The starting design is a 74-residue minibinder set against a bacterial dinitrogenase iron-molybdenum cofactor biosynthesis protein.

Target sequence: MKIAISAEGNNIEARVDPRFGRCEYFAITSEDKDQWEHISNPGASAGGGAGIHTAQELVNRKVEYVLTGRIGPNAMDVLQAAGIKVYTGASGTVREAFEQYKNGLLTQSSTANASPHEGMGRGRK

Starting binder: SYYFDDPPVSPVERARIIANTLINLVSPKQRDELRKIFSEKLREFEKGSPDEANKKKLLKEFNKIYIEFKKRAQ

This is the structural model for those sequences.
Amino acid sequence: MKIAISAEGNNIEARVDPRFGRCEYFAITSEDKDQWEHISNPGASAGGGAGIHTAQELVNRKVEYVLTGRIGPNAMDVLQAAGIKVYTGASGTVREAFEQYKNGLLTQSSTANASPHEGMGRGRK
Amino acid sequence: SYYFDDPPVSPVERARIIANTLINLVSPKQRDELRKIFSEKLREFEKGSPDEANKKKLLKEFNKIYIEFKKRAQ
């Protein structure tokens, strides 16, 4: 069971990055192995399609669960089609968000909770 | 502030992106077969009523077929 958490830094005491598509890092752990891998998010610097690219990266890494703050509709569709379960509204440190997940304190979301034009410069529509 | 995705694209384009993502996840030997199946389902979707509700149904079908292809892989 592989879990990815959007993060502002490359360690478990870093804060959860509320941005799924353009977060700086993902913290990845296997619930069974209690080991952490930290990766830079290649989607963070994408000119367009950050959410899609980020979601594709996690799918390629065989992630099964995502903990994040906010996620847009394009990324949500990719993750859900690949069978990945998404928990939005994660906050605090990566470690705290993981413990909240383990204790059943996070709610799985089936809908995007970011506005449609976030992540494309300053455009608002 | 900034949302963390691109703006949503049409239901047809989203379905196409997802189909391509799933095709790339199966073994190389399986890709042509899966591409043919997903391409036909995309054509049927485009010719029908390509709205959000029917996209959701199509994506569930993609997921089912994708899972079947994964089970074939050793």

Every structure and binding effect here is a computed estimate, and none has been measured.

The binder's first helix lies across a largely helical face of the target. Its Ile17 rests on target Ile52, Ile18 on Asp77 and Val78, Thr21 on Gln56, Leu22 on Ala81 and Ala82, and Leu25 on Val59 and Asn60. Target Asp77 forms salt bridges with binder Arg14 and, from the third helix, Lys55. Also in that third helix, Leu59 leans on target Asp77 and Asn63 hydrogen bonds to the backbone of target Ala81. The binder's N-terminal loop reaches target residues including Gly49, Arg70 and Asn74. All swaps below are in the binder.

## Positions 7 and 21

Is P7D+T21I a gain, a loss or neutral for binding? A predicted gain. Binder Ile21 gives up threonine's hydrogen bond to target Gln56, but still lies against it and also reaches Val78. In the binder's loop, Asp7 keeps the backbone hydrogen bond to target Asn74, and Phe4 picks up target Glu118. Added nonpolar contact may help, though neither swap can be credited alone. Both are carried forward.

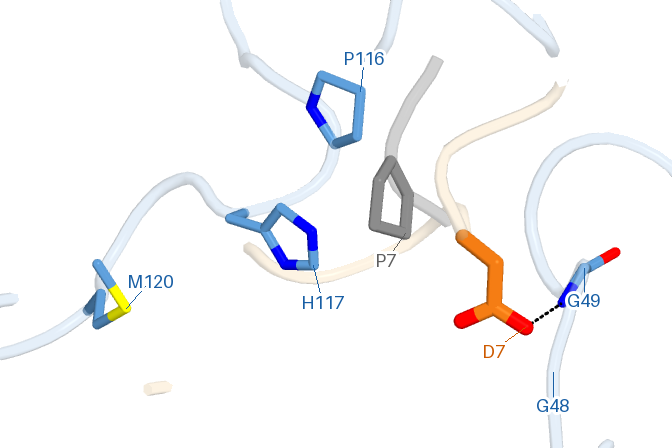
P7D near target Gly48, Gly49, Pro116, His117 and Met120, with the old side chain gray, the new one orange and target residues blue. These views use one predicted model apiece and draw its polar contacts as dashes; the discussion ignores those that don't recur across predictions.

## Positions 4 and 21

Before F4R+I21V goes on the order sheet, does it hurt binding? Yes, predicted binding suffers. In the best design so far, binder Phe4 lies along target His117, Glu118 and Gly119, while Ile21 covers target Gln56 and Val78. The mutant cannot be placed reliably. Both swaps remove nonpolar surface, and either could be responsible.

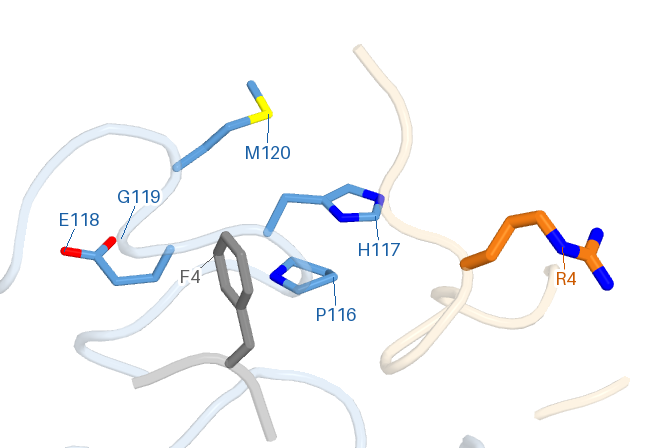
F4R, overlaid on the earlier pose, beside target residues Pro116 through Met120.

## Positions 3 and 22

At best estimate, does Y3F+L22Y strengthen, weaken or preserve binding? It weakens it, by this prediction. Binder Tyr3 had touched target Pro18, Arg70 and Arg124, and Leu22 had covered target Ala81 and Ala82. No dependable arrangement emerges afterward. Tyrosine may be too bulky against the two alanines, but the hydroxyl lost from the loop could also matter.

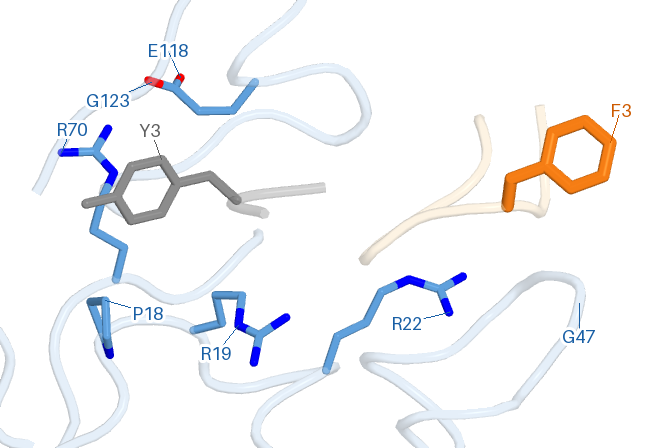
Y3F, overlaid on the earlier pose, with target residues including Pro18, Arg19 and Arg70.

## Positions 2 and 4

Would you call Y2S+F4Y a gain or a loss for binding? Seemingly a loss, as modelled. The binder shifts, and its residue 2 trades a faint touch on target Arg19 for one on Arg70. Where Phe4 had packed, Tyr4 only grazes target Gly119 through Arg122. Binder Asp6 loses its hydrogen bond to the backbone of target Gly51, and Pro8 leaves target Pro116, so a loosened loop is the likely cost.

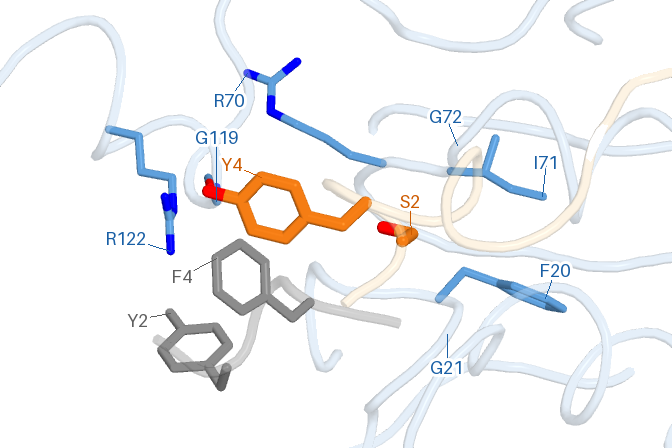
Y2S+F4Y, with the old binder overlaid on the new pose, near target Arg70, Gly119 and Arg122.

## Position 17

Is I17V favourable or unfavourable for binding? Unfavourable, in the prediction. Binder Ile17 meets target Ile52, and with valine the binder finds no convincing placement. Valine is just one carbon smaller, which suggests that this nonpolar contact needs isoleucine's reach.

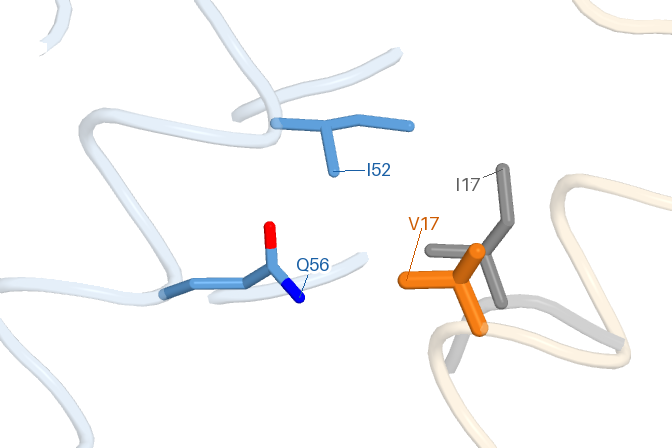
I17V beside target Ile52 and Gln56.

## Position 18

Should I18R be labelled a gain, a loss or neutral? A large predicted loss. Binder Ile18 sits against target Asp77 and Val78, and the mutant's position is uncertain. Arginine might seem a natural partner for aspartate, but a long, charged side chain probably fits poorly in a packed spot beside valine.

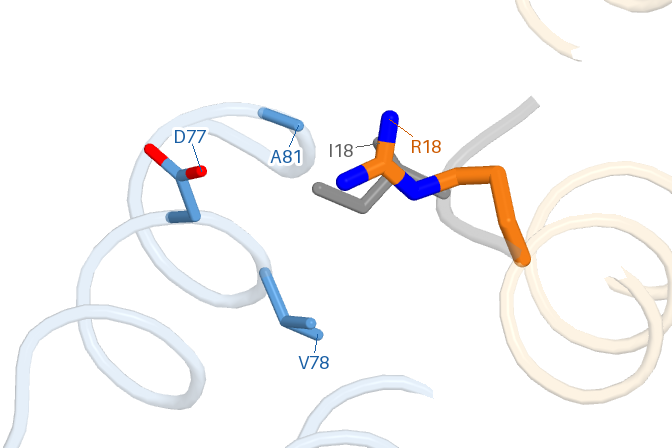
I18R with target Asp77, Val78 and Ala81.

## Position 55

Before we order K55H, does it harm binding? Yes, binding is expected to suffer. Binder Lys55 forms a salt bridge with target Asp77, and the mutant yields no trustworthy complex. Histidine is shorter and mostly uncharged at neutral pH, so it presumably cannot maintain that pairing.

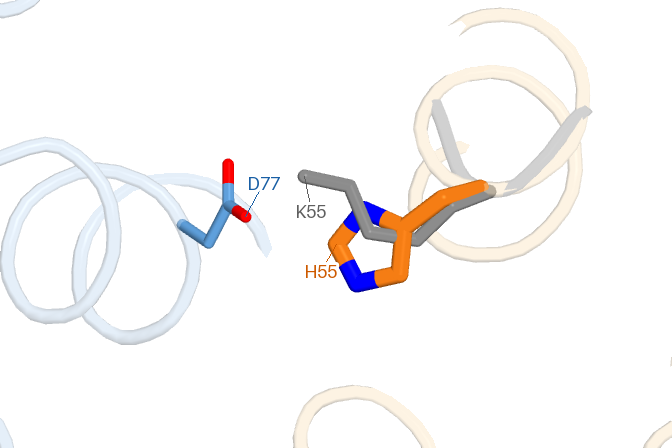
K55H, overlaid on the earlier pose, beside target Asp77.

## Positions 9 and 63

Would you estimate that V9I+N63S strengthens, weakens or preserves binding? It strengthens it greatly, by this computed estimate. Binder Val9 only brushed target Asn74, whereas the longer Ile9 settles against it. Binder Ser63 keeps asparagine's packing and backbone hydrogen bond at target Ala81, while Pro8 loses target Pro116. These modest changes do not fully explain so large a gain. Both swaps join the best design so far.

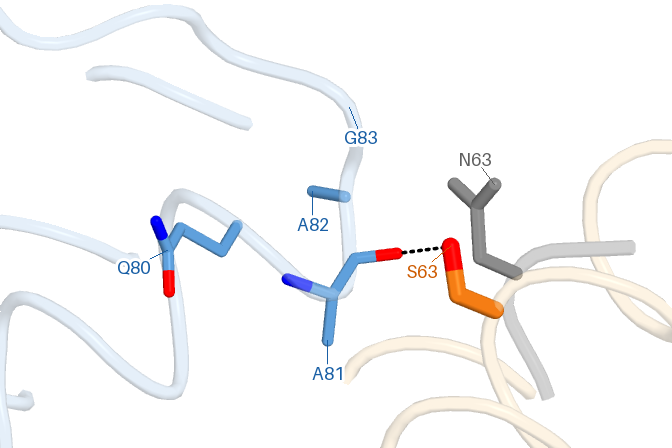
N63S beside target Gln80, Ala81, Ala82 and Gly83.

## Serine at position 3

In your view, is Y3S a gain or a loss? Seemingly neither; the prediction is a wash. Binder Tyr3 lay against target Arg70 and Glu118, while serine makes no lasting contact, and binder Asp5 also comes off target Gly51. These loop contacts appear dispensable, but with nothing gained, Tyr3 stays.

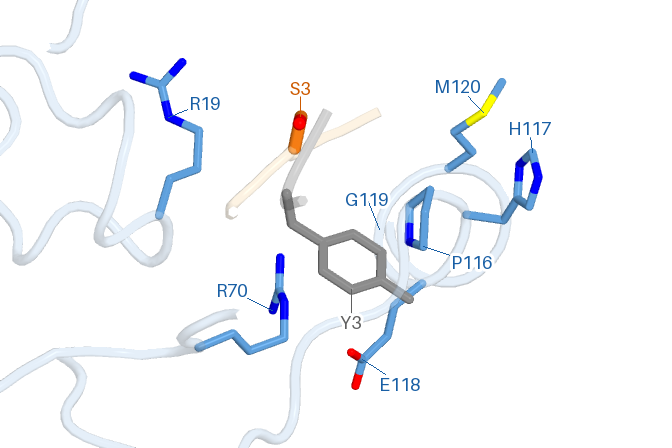
Y3S with target residues including Arg19, Arg70 and Glu118.

## Isoleucine at position 63

Does S63I look favourable or unfavourable for binding? Strongly unfavourable, as computed. Binder Ser63 hydrogen bonds to the backbone of target Ala81, which isoleucine's side chain cannot do. The mutant has no reliable docking position, plausibly because it loses that bond and adds branched bulk close to the target's backbone.

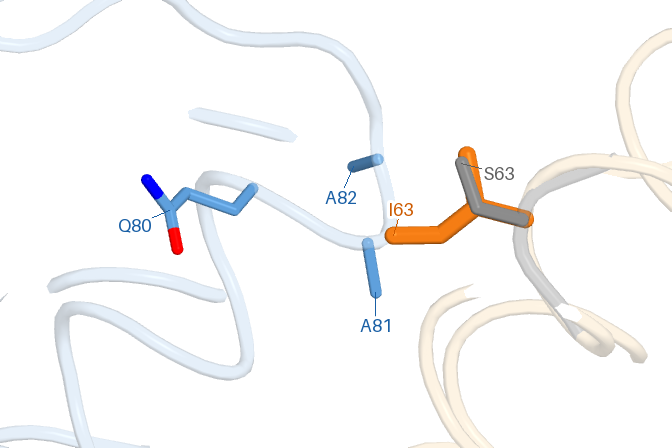
S63I, overlaid on the earlier pose, near target Gln80, Ala81 and Ala82.

## Position 1

Does S1G count as a gain, a loss or neutral? A loss, by prediction. Neither serine nor glycine at the binder's tip holds a steady contact with the target. The binder does shift, but the contacts do not explain the result.

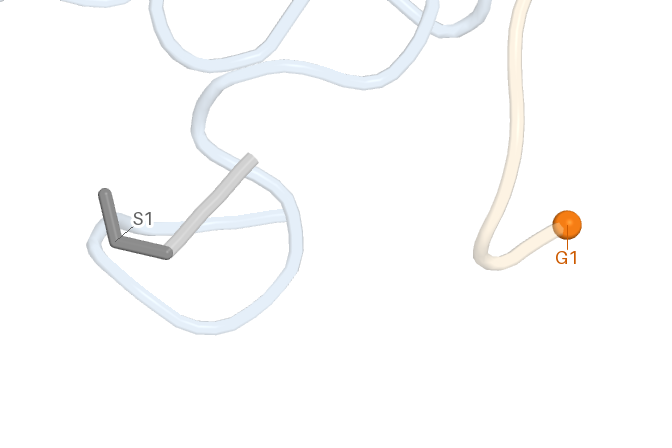
S1G, with the old binder overlaid on the new pose and no target residue close enough to draw.

## Position 14

Before R14L is ordered, does it hurt binding? No, it is predicted to help a great deal. Binder Arg14 packed against target Asn74 and Asp77, with a hydrogen bond to the first and a salt bridge to the second. Leucine forfeits both bonds, keeps the packing and adds target Ile52, while binder Ile21 slips off target Val78. A compact nonpolar side chain may be cheaper to bury here than a charged one, which must shed water. R14L is carried forward.

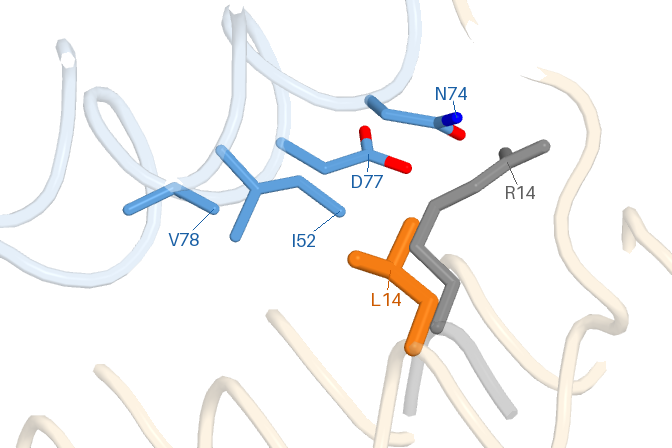
R14L among target Ile52, Asn74, Asp77 and Val78.

## Positions 9 and 18

What is your estimate for I9Y+I18Y: stronger, weaker or unchanged binding? Much weaker, as modelled. Binder residue 9 goes from skimming target Ile52 and Asn74 to resting on Gly49 and Ile52, and residue 18 moves from target Asp77 and Val78 to Val78 and Ala81. The binder shifts, so its Lys56 meets target Asp77, its Leu14 leaves that residue, and its Leu22 loses both target alanines. The large rings may pry the first helix out of place, though their separate effects are unknown.

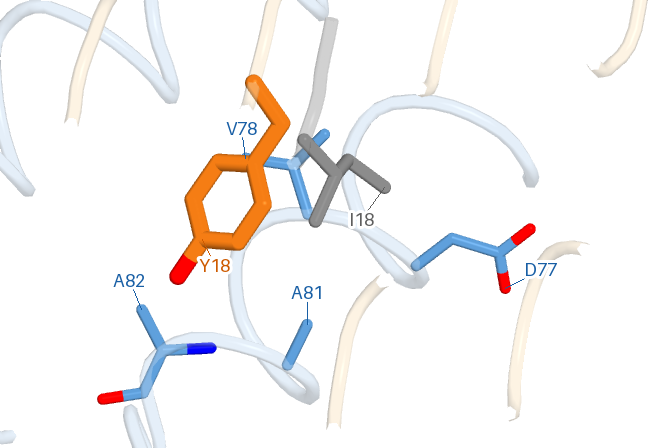
I18Y with target Asp77, Val78, Ala81 and Ala82.

## Position 70

Would you judge K70R a gain or a loss? Apparently neither, in the prediction. This third-helix position has no steady target contact with either side chain, and the charge is unchanged. The binder keeps Lys70.

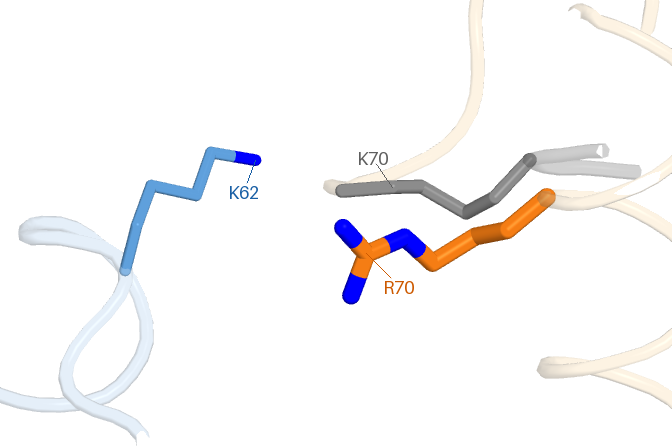
K70R with target Lys62.

## Asparagine at position 63

Is S63N favourable or unfavourable? Neither; predicted binding looks about the same. Both side chains touch target Ala81 and hydrogen bond to its backbone. This reversal hints that V9I drove the earlier paired gain, although the binder has since acquired Leu14. Ser63 stays.

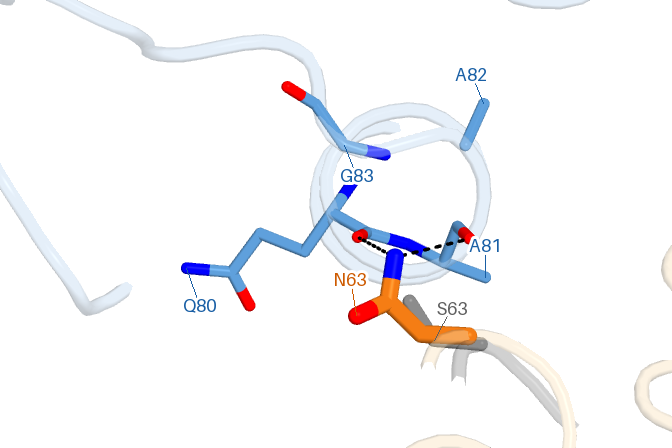
S63N beside target Gln80, Ala81, Ala82 and Gly83.

## Position 5

Which label fits D5G: gain, loss or neutral? Neutral, as computed. In the best design so far, binder Asp5 hydrogen bonds to the backbones of target Gly21 and Gly72 and rests on Gly51. Glycine merely grazes target Arg22. Those bonds may be worth little more than bonds to water. The swap is not kept.

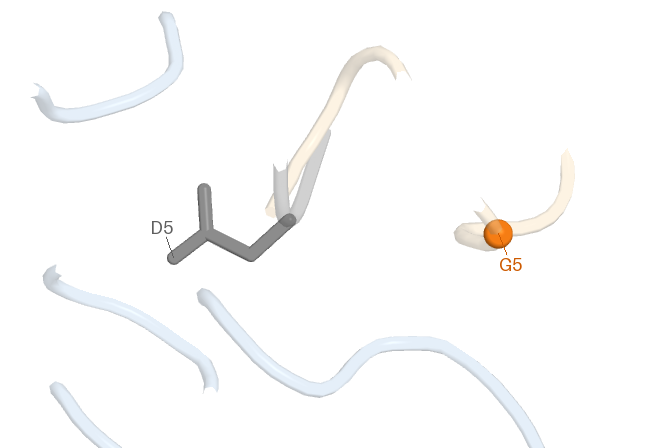
D5G, with the old binder overlaid on the new pose and no target residue near enough to show.

## Positions 5 and 63

Before D5G+S63N goes out for ordering, does it hurt binding? No, it is expected to be essentially neutral. Binder Gly5 again exchanges aspartate's contacts for a light touch on target Arg22, and Asn63 preserves the hold on target Ala81. The swaps behave together as they do apart, and neither is adopted.

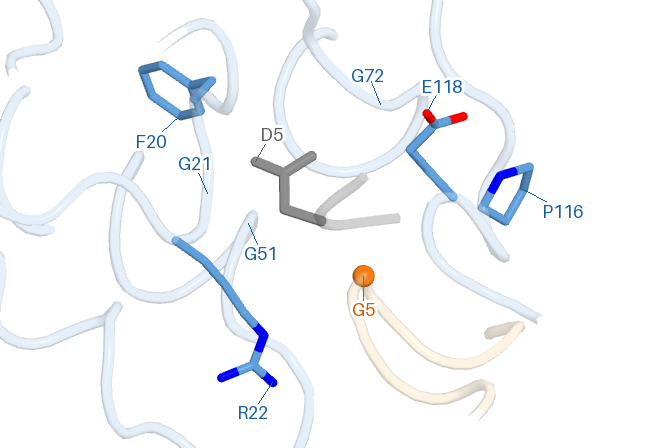
D5G with target residues including Gly21, Arg22, Gly51 and Gly72.

## Position 25

By your best estimate, does L25A strengthen, weaken or preserve binding? It strengthens it, by this prediction. Binder Leu25 pressed on target Val59, while alanine only skims Val59, Asn60 and Lys62. Binder Ile21 regains target Val78, and Leu14 loses target Ile52. Less bulk at this end may let the helix seat better. L25A is carried forward.

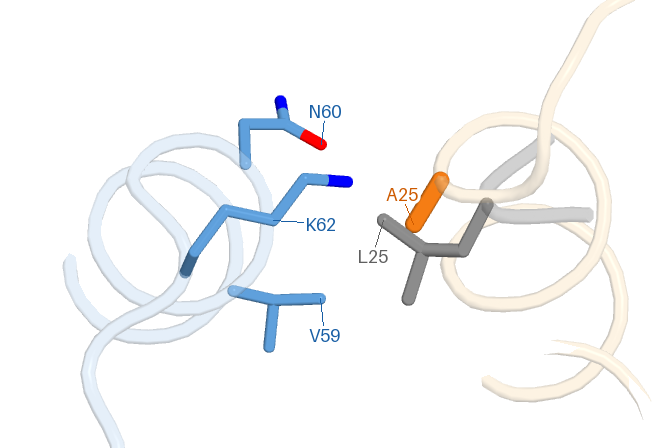
L25A beside target Val59, Asn60 and Lys62.

## Tryptophan at position 3

Is Y3W, in your view, a gain or a loss? Seemingly a wash, as modelled. Binder Tyr3 by now has no stable target contact, and tryptophan only brushes target Arg19, Gly21 and Arg22. The binder shifts and its Lys56 gains a salt bridge to target Asp77, with no net benefit. Tyr3 remains.

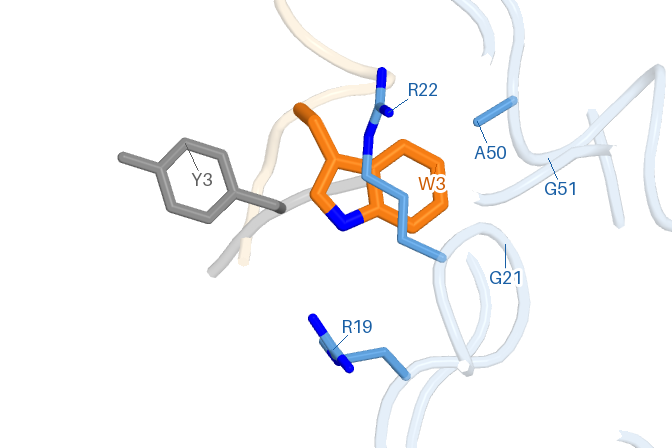
Y3W near target Arg19, Gly21, Arg22, Ala50 and Gly51.

## What the target wants

The best design overall carries P7D+V9I+R14L+T21I+L25A+N63S. Its interface is modelled with confidence, and it is predicted to bind far better than the starting design.

Final binder: SYYFDDDPISPVELARIIANILINAVSPKQRDELRKIFSEKLREFEKGSPDEANKKKLLKEFSKIYIEFKKRAQ

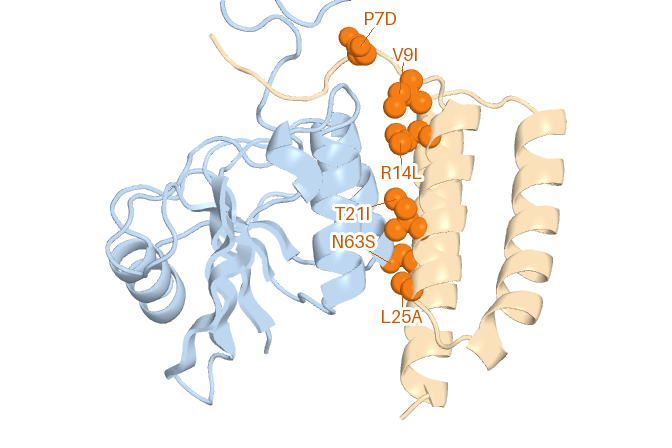
The final complex, with the target pale blue, the binder pale orange and the side chains that differ from the start as orange spheres.

The predictions favour a row of medium-sized nonpolar side chains on the binder's first helix: Leu14 against target Asn74 and Asp77, Ile18 against Asp77 and Val78, Ile21 against Gln56, Val59 and Val78, and Leu22 against Ala81 and Ala82. Beside this row, they prefer isoleucine to valine at binder position 17 and alanine to leucine at 25.

On the third helix, they favour Lys55 as the positive partner for target Asp77, and a small hydrogen-bond donor at 63, serine or asparagine, for the backbone of target Ala81. Binder Leu59 and Tyr66 add packing on target Asp77 and Ala82 respectively, though neither is tested by a swap.

The predictions argue against arginine at binder position 14 or 18, despite the nearby aspartate, and against histidine at 55 or isoleucine at 63. Tyrosine at 9, 18 or 22 and valine at 21 are suspect, but appear only in paired swaps. The N-terminal loop tolerates several changes at positions 3 and 5, yet S1G and both mutants that replace Phe4 fare worse, so the predictions favour keeping Ser1 and Phe4.